# A Nanobody at the Surface of CutA

The target is CutA, a bacterial divalent-cation tolerance protein. The site spans helices, strands and loops, and mixes acidic side chains with prolines and aromatic rings.

Target sequence: MSDFNLIIVTAPDEEVAASIAKTIVEERLAGCVNIVKGIRSIYSWEGKTEDEPEVMMFIKTRKSLYKPLERRLIDLHPYSVPEVICLELKDGSEDYFKWLRDVTVDI

Starting nanobody sequence: QVQLAESGGGLVQPGGSLRLSCSASGGTGYLNYMGWYRQAPGKQRELVASIIEGSTVTTNYADSVKGRFTISRDNVEKRVYLEMNNLKPEDTAVYYCNAYEVRRGYWGQGTQVTVSS

Folding the sequences together gives this model.
Amino acid sequence: MSDFNLIIVTAPDEEVAASIAKTIVEERLAGCVNIVKGIRSIYSWEGKTEDEPEVMMFIKTRKSLYKPLERRLIDLHPYSVPEVICLELKDGSEDYFKWLRDVTVDI
Amino acid sequence: QVQLAESGGGLVQPGGSLRLSCSASGGTGYLNYMGWYRQAPGKQRELVASIIEGSTVTTNYADSVKGRFTISRDNVEKRVYLEMNNLKPEDTAVYYCNAYEVRRGYWGQGTQVTVSS
Repeated sequence: MSDFNLIIVTAPDEEVAASIAKTIVEERLAGCVNIVKGIRSIYSWEGKTEDEPEVMMFIKTRKSLYKPLERRLIDLHPYSVPEVICLELKDGSEDYFKWLRDVTVDI
Repeated sequence: QVQLAESGGGLVQPGGSLRLSCSASGGTGYLNYMGWYRQAPGKQRELVASIIEGSTVTTNYADSVKGRFTISRDNVEKRVYLEMNNLKPEDTAVYYCNAYEVRRGYWGQGTQVTVSS
């Protein structure tokens, strides 16, 4: 496994996602955020099936930054129980990972 | 159910000021996030400003309103405000207050702001 994670977060719309993304990139908690529009979220909550439009965020950063990133995402997210899911990256291009390390904080 | 009600809209000349208010009632807990959106006729609803009270208070503004609009919160009155200064014709829209309980979104009915000479 590499030293990097992919974090998946959903948000209610592109503007909320962009606001969160700008903040975590500016704070160097993440190197890159991709925002994918046009997702449809179907989920169970309080005994009811919900069906809502959302956007998906793909966040790339160091494995070592996951906990401070998660904390910051929860602080910034409009949902009180946001979806924040972490995947370990097995491999990636050397130059991309070098760049990702250069633009994030070393803790 | 969370219920949101906006007030404070109206007609104002360019360069003028308005203060919008949003009250929240109902629901099962404290709403940490409050947002203001606006929608002009024929356009998509857009985020104007938001405030979230997590471990710290974080505010965010659309680029088009930075330096002119200020979002603030009064926990005693359980209200969120949008102070709008130096208003422009491009700010003309229906303004909506928005919040989430868990991940369920709630919207007020909107308040009209018209900036015209």

Numbering is sequential along each chain and follows no antibody scheme. Initially, the binder's CDR1 loop meets target Pro78, CDR2 lies by target Asp75 and Leu76, and CDR3 reaches target Tyr43, Trp45 and Tyr79.

All structures are computed and each replacement's effect is inferred from those predictions, with nothing measured. Each trial modifies the template, meaning the best design so far, and is compared with it.

## CDR3 and the tip of CDR2

Q: What happens with Tyr100Gln, in the binder's CDR3?

A: The design ranks far lower. Tyr100 rests against target Pro12, Pro78 and Tyr79, whereas the glutamine variant cannot be placed reliably. Aromatic rings fit well against prolines, and a flexible, polar amide is probably a poor substitute.

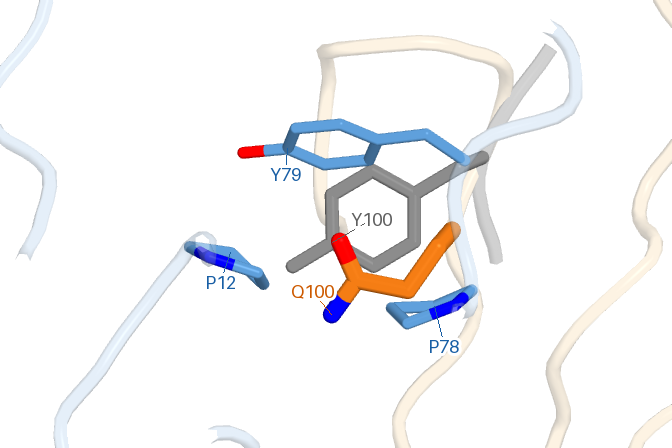
Tyr100Gln, with the old side chain in gray, the new one in orange, and target Pro12, Pro78 and Tyr79 in blue. Here and below, any dashes link polar atoms that lie close in one sampled model; the discussion ignores those that don't recur across predictions.

Q: How does Ser55Thr/Arg103Tyr fare, changing CDR2 and CDR3 together?

A: It is computed to be unfavorable. In the template, Ser55 hydrogen-bonds to target Asp75, while Arg103 lies against target Tyr43 and Tyr79 and forms a salt bridge with target Glu54. The variant's pose is uncertain. Tyrosine lacks the charge for that bridge, a plausible cost, but neither replacement is tested alone.

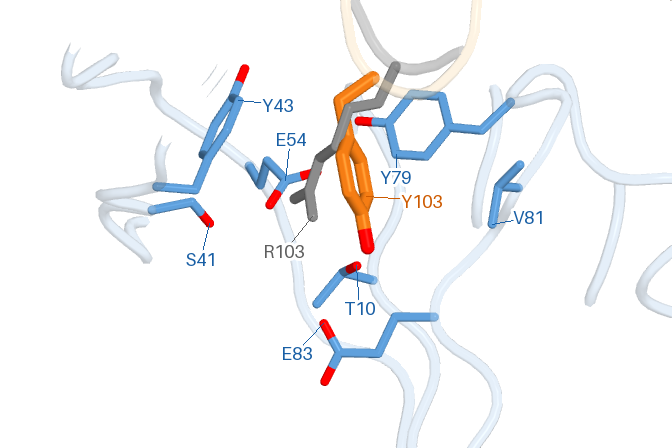
Arg103Tyr near target Tyr43, Glu54 and Tyr79.

Q: And the combination Ser55Thr/Tyr100Gln?

A: The modelled interface deteriorates sharply. No dependable pose shows what becomes of the contacts with target Asp75 or the prolines. Tyr100Gln causes a large drop by itself, so we learn only that threonine does not rescue it.

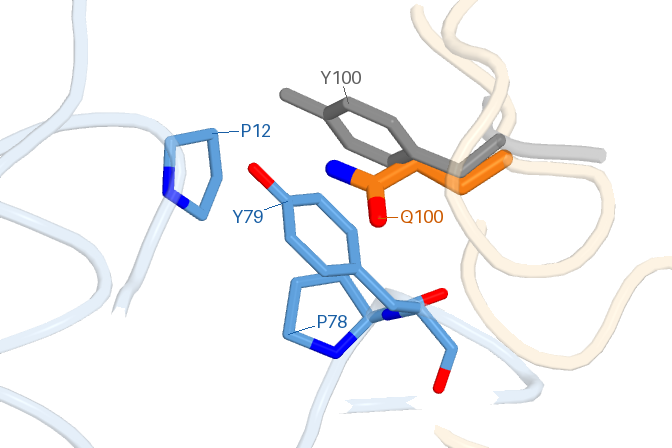
Tyr100Gln, with the variant laid onto the earlier design's pose, beside target Pro12, Pro78 and Tyr79.

Q: What do the larger side chains of Ser55His/Val102Met do?

A: This pair ranks lower. His55 keeps serine's bonds to target Asp75, and binder Arg103 gains a salt bridge with target Glu83. In CDR3, Met102 touches target Trp45 and Val81 as valine does, but its backbone no longer hydrogen-bonds to target Ser80. That loss may matter, although histidine could also contribute.

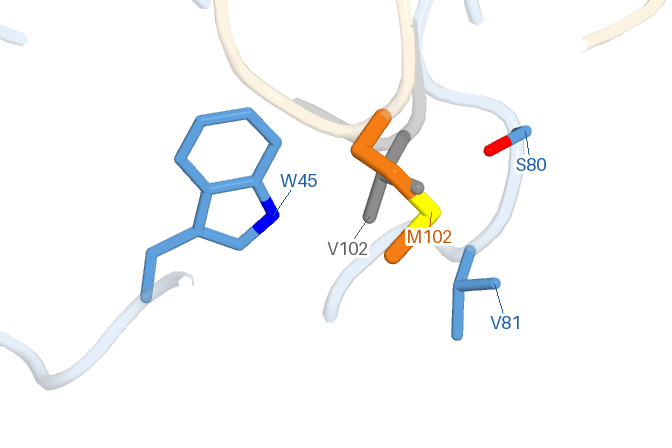
Val102Met beside target Trp45, Ser80 and Val81.

Q: At the same positions, what about Ser55Arg/Val102Gly?

A: The ranking is about the same. Arg55 trades hydrogen bonds for a salt bridge with target Asp75, but also meets the like charge of target Arg71. Gly102 gives up contact with target Trp45 and Val81 while keeping the backbone bonds to Ser80. The effects may cancel, or each may be small.

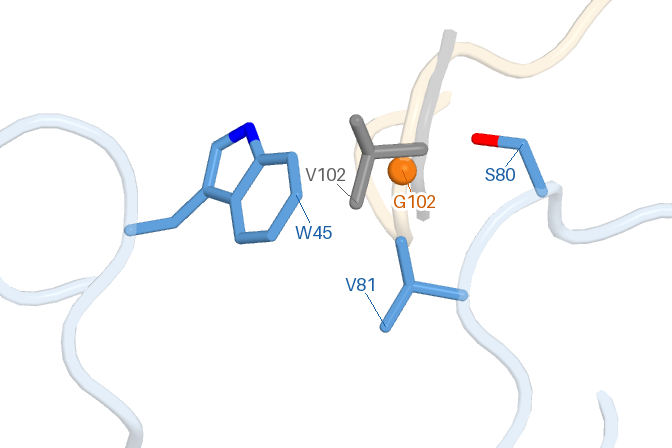
Val102Gly, from the paired replacement, with target Trp45, Ser80 and Val81.

Q: What does Val102Gly do alone?

A: It is computed to be roughly neutral. Valine's side-chain contacts disappear and the backbone bonds to target Ser80 remain, suggesting that the backbone matters more here. Elsewhere, target Glu15 loses both a hydrogen bond to the backbone of binder Leu47 and a like-charge encounter with binder Glu46.

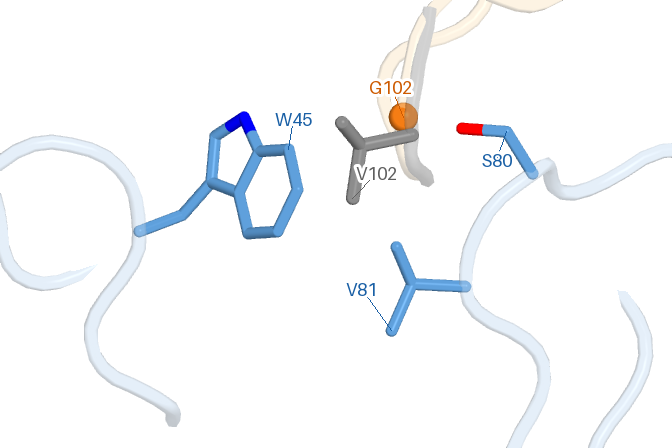
Val102Gly alone, with target Trp45, Ser80 and Val81.

## The flank of CDR2 and the CDR3 arginines

Q: Where does Thr58Leu/Arg103His rank?

A: It ranks far lower. Thr58 normally touches target Leu76, but this variant has no trustworthy pose for comparison. Histidine is shorter than arginine and mostly uncharged, so it probably cannot maintain the bridge to target Glu54. Leucine's share in the drop is unknown.

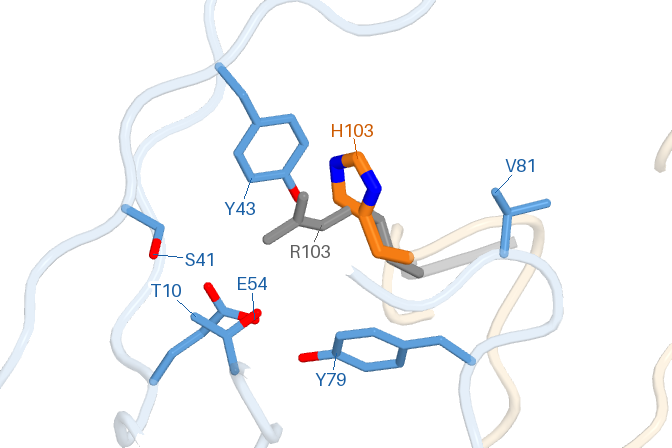
Arg103His near target Tyr43, Glu54 and Tyr79.

Q: What follows from Ile52Thr, a smaller, more polar residue in CDR2?

A: The ranking barely moves. Isoleucine touches target Leu76 and His77, while threonine reaches only Leu76. The His77 contact from this position therefore seems dispensable.

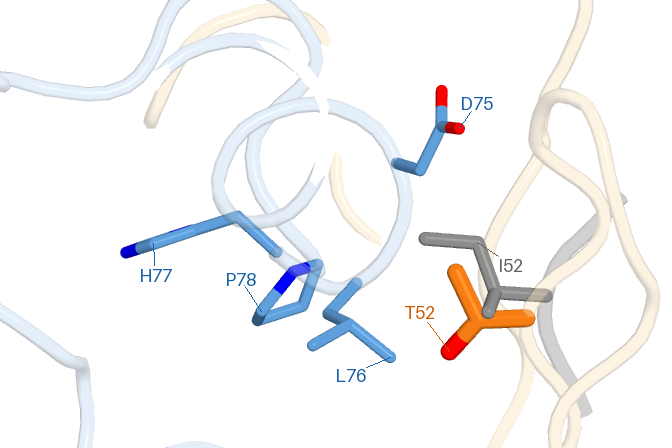
Ile52Thr beside target Asp75, Leu76, His77 and Pro78.

Q: Suppose both CDR3 arginines change, as in Arg103Glu/Arg104Lys?

A: The modelled interface deteriorates. Arg103 and Arg104 pair with target Glu54 and Glu50, respectively, and their replacements cannot be located with confidence. Lysine preserves its position's charge, but glutamate would face another acid, making repulsion a likely, unisolated cause. The starting design remains the template.

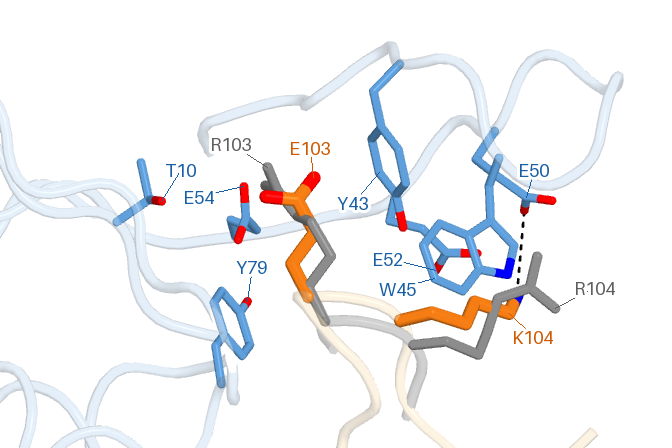
Arg103Glu/Arg104Lys near target Tyr43, Trp45, Glu50, Glu54 and Tyr79.

## CDR1 and CDR2 at the end of a target helix

Q: How does CDR2 respond to Gly54Lys?

A: The modelled interface improves, and this design becomes the template. Glycine only grazes target Asp75. Lysine lies along it and hydrogen-bonds to the backbone of target Ile74, His77 and Tyr79. Where a helix ends, exposed carbonyl oxygens suit an ammonium group. This apparently outweighs losing binder Ile52's contact with target His77 and binder Ser55's backbone bond to target Asp75.

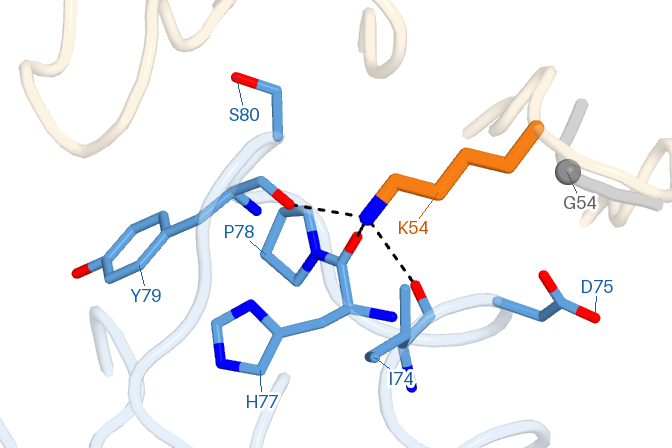
Gly54Lys with target Ile74, Asp75, His77 and Tyr79.

Q: With Lys54 in place, what is the effect of Ile52Glu/Arg104Ser?

A: The pair is computed to be unfavorable. Glu52 keeps isoleucine's contact with target Leu76 but puts a charge against that nonpolar side chain. Ser104 still touches target Trp45 and adds a hydrogen bond to it, while the salt bridge to target Glu50 vanishes. Either replacement could be costly on this acidic surface.

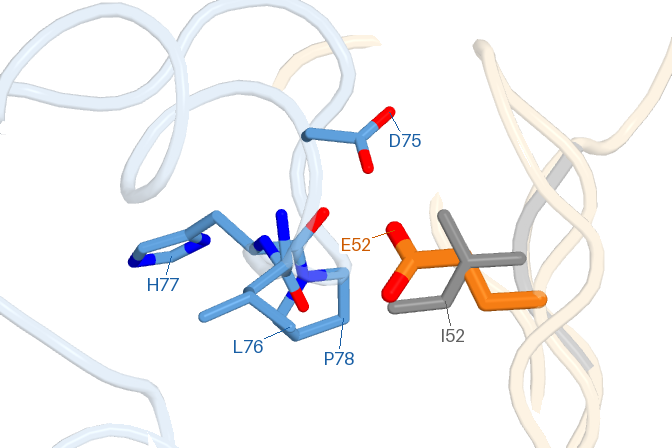
Ile52Glu beside target Asp75, Leu76, His77 and Pro78.

Q: What would you expect from Tyr33Leu/Val102Gln, in CDR1 and CDR3?

A: It ranks lower. Leu33 touches target Pro78, as tyrosine does. Gln102 stays against target Trp45 and makes side-chain hydrogen bonds to Ser80 and Val81, but loses the backbone pairing with Ser80. Binder Ile52 shifts from target Leu76 to Pro78, while binder Lys54 and Tyr100 stop resting against target Asp75 and Pro78, respectively. This rearrangement may explain the decline, without singling out either replacement.

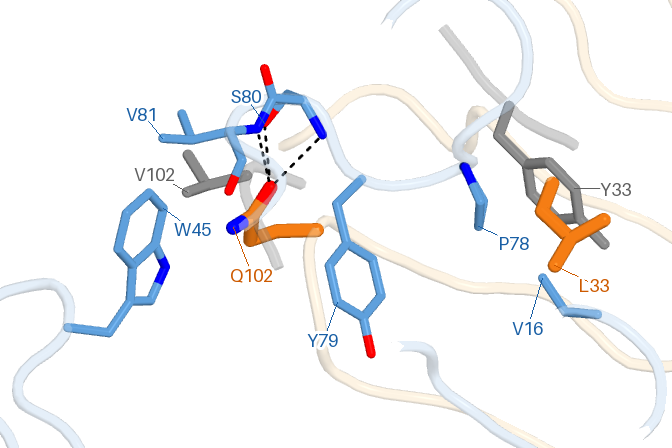
Tyr33Leu/Val102Gln with target Trp45, Pro78, Ser80 and Val81.

Q: And from Tyr33Phe/Ile52Val?

A: This design ranks higher, and both replacements enter the template. Phe33 keeps target Pro78 and adds Val16, while Val52 retains target Leu76. Binder Thr56 and Thr58 gain hydrogen bonds to target Asp75 and Arg72, respectively, and binder Tyr37 meets target Glu15. CDR3 gives up some contact with target Trp45, Ser80 and Val81. Trimming a hydroxyl and a methyl may let the loops settle better, but the credit belongs to the pair.

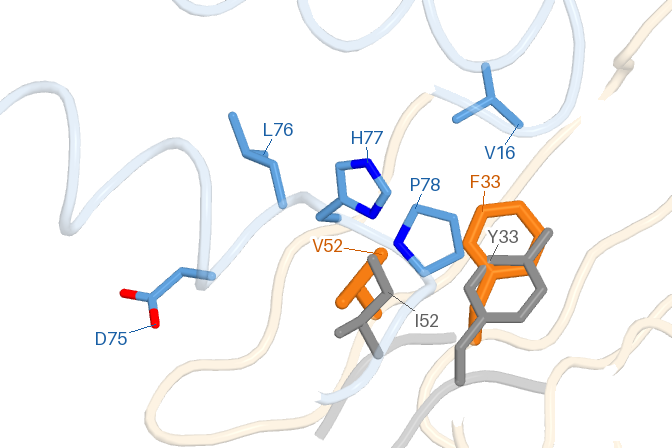
Tyr33Phe/Ile52Val with target Val16, Leu76 and Pro78.

## Around the target's Pro78 loop

Q: What does the larger ring of Tyr100Trp do?

A: The replacement is computed to be unfavorable. Tryptophan touches target Pro12, Pro78 and Tyr79 just as tyrosine does, so the contacts do not explain the difference.

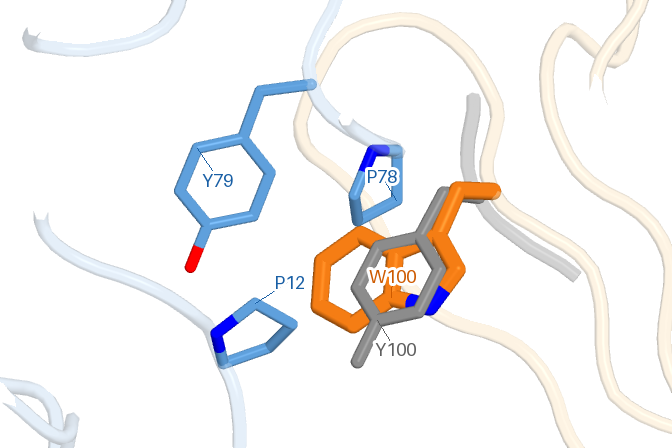
Tyr100Trp beside target Pro12, Pro78 and Tyr79.

Q: How does Lys54Trp/Thr58Arg fare in CDR2?

A: It ranks far lower. The variant's placement is uncertain, but tryptophan is unlikely to reproduce lysine's bonds to the target backbone. Arg58 would also bring positive charge toward target Arg72, threonine's hydrogen-bond partner. Both may contribute.

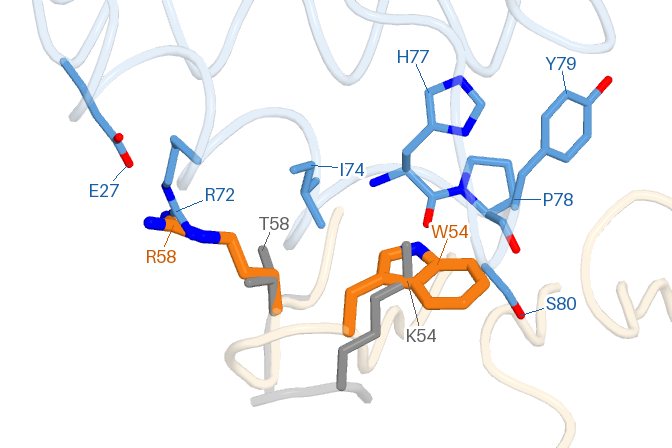
Lys54Trp/Thr58Arg, laid onto the earlier design's pose, near target Arg72, Ile74, His77 and Tyr79.

Q: What about a single replacement there, Lys54Thr?

A: The modelled interface deteriorates greatly. Threonine hydrogen-bonds to target Asp75 but loses the backbone of Ile74, His77 and Tyr79. Binder Val52 now touches target Asp75, binder Ser55 loses its bond to it, and binder Phe33 leaves target Val16. Lysine's reach and charge seem to supply what glycine and threonine lack.

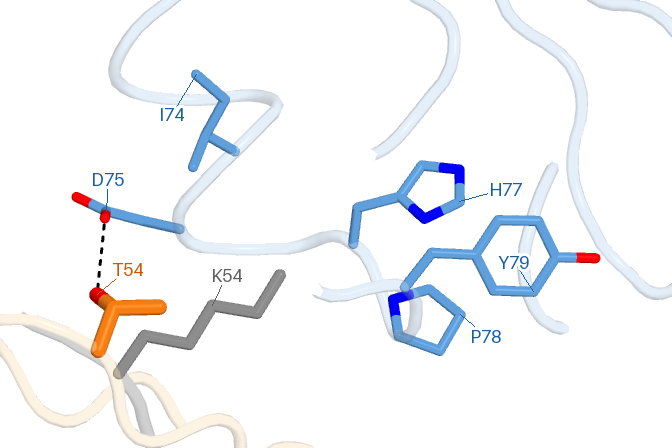
Lys54Thr with target Ile74, Asp75, His77 and Tyr79.

Q: What happens when Asn32Gly/Val102Gly removes side chains from CDR1 and CDR3?

A: The pair is computed to be favorable and is carried into the template. Asn32 only brushes target Pro78, Tyr79 and Ser80, and Gly32 makes no lasting contact. Gly102 loses target Trp45 but keeps the backbone pairing with Ser80, while binder Phe33 loses target Val16. These contacts do not explain the gain. Val102Gly alone is neutral on the earlier template, which hints at a role for Gly32 without isolating it.

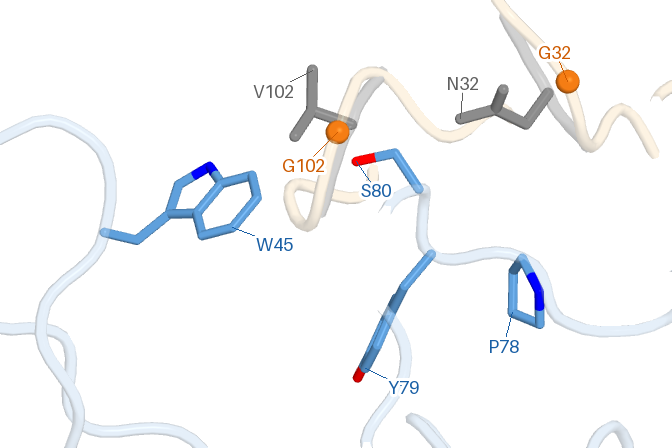
Asn32Gly/Val102Gly with target Trp45, Pro78, Tyr79 and Ser80.

Q: Where does Val52His, in CDR2, rank?

A: It ranks far lower, leaving the template unchanged. Histidine keeps valine's contact with target Leu76 and even hydrogen-bonds to its backbone, so the contacts offer no explanation. Perhaps a bulky polar ring fits poorly where the beta-branched isoleucine, threonine and valine are accommodated.

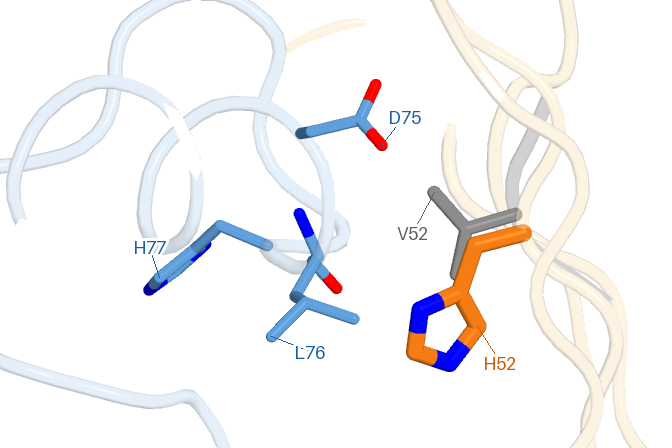
Val52His beside target Asp75, Leu76 and His77.

## The whole interface

The best design carries Asn32Gly/Tyr33Phe/Ile52Val/Gly54Lys/Val102Gly. It ranks far higher than the start, and its interface is predicted with confidence.

Final sequence: QVQLAESGGGLVQPGGSLRLSCSASGGTGYLGFMGWYRQAPGKQRELVASIVEKSTVTTNYADSVKGRFTISRDNVEKRVYLEMNNLKPEDTAVYYCNAYEGRRGYWGQGTQVTVSS

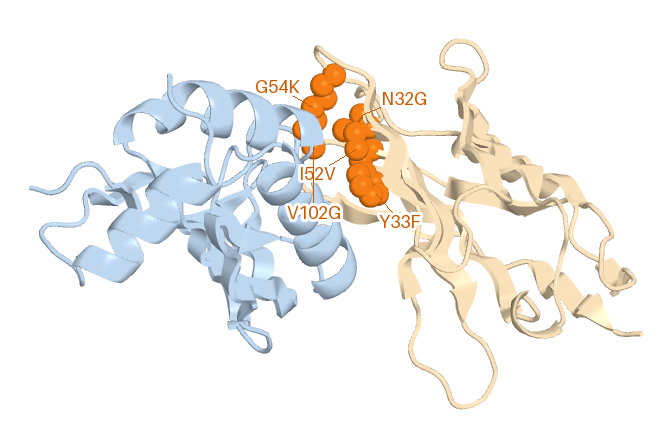
The final complex, with the target in pale blue, the binder in pale orange, and side chains that differ from the start as orange spheres.

The predictions favor lysine at binder position 54, reaching the target backbone at Ile74, His77 and Tyr79, and tyrosine at 100, against target Pro12, Pro78 and Tyr79. Single replacements support both. Paired replacements suggest keeping binder Arg103 near target Glu54 and its aromatic neighbors, and binder Arg104 near target Glu46 and Glu50.

Around these, the predictions favor a compact, branched residue at 52 against target Leu76 and, less certainly, phenylalanine at 33 against target Pro78. Glycine suffices at 102, where the backbone pairs with target Ser80. Binder Ser55, Thr56 and Thr58 offer hydroxyls to target Asp75 and Arg72. The binder's framework residues Tyr37, Leu47 and Asn60 also meet the target, though no trial varies them.

The modelled results argue against shortening Lys54, putting glutamine or tryptophan at 100, or putting histidine at 52. More tentatively, they discourage an acid at 52, long side chains at 102, and removing positive charge from CDR3.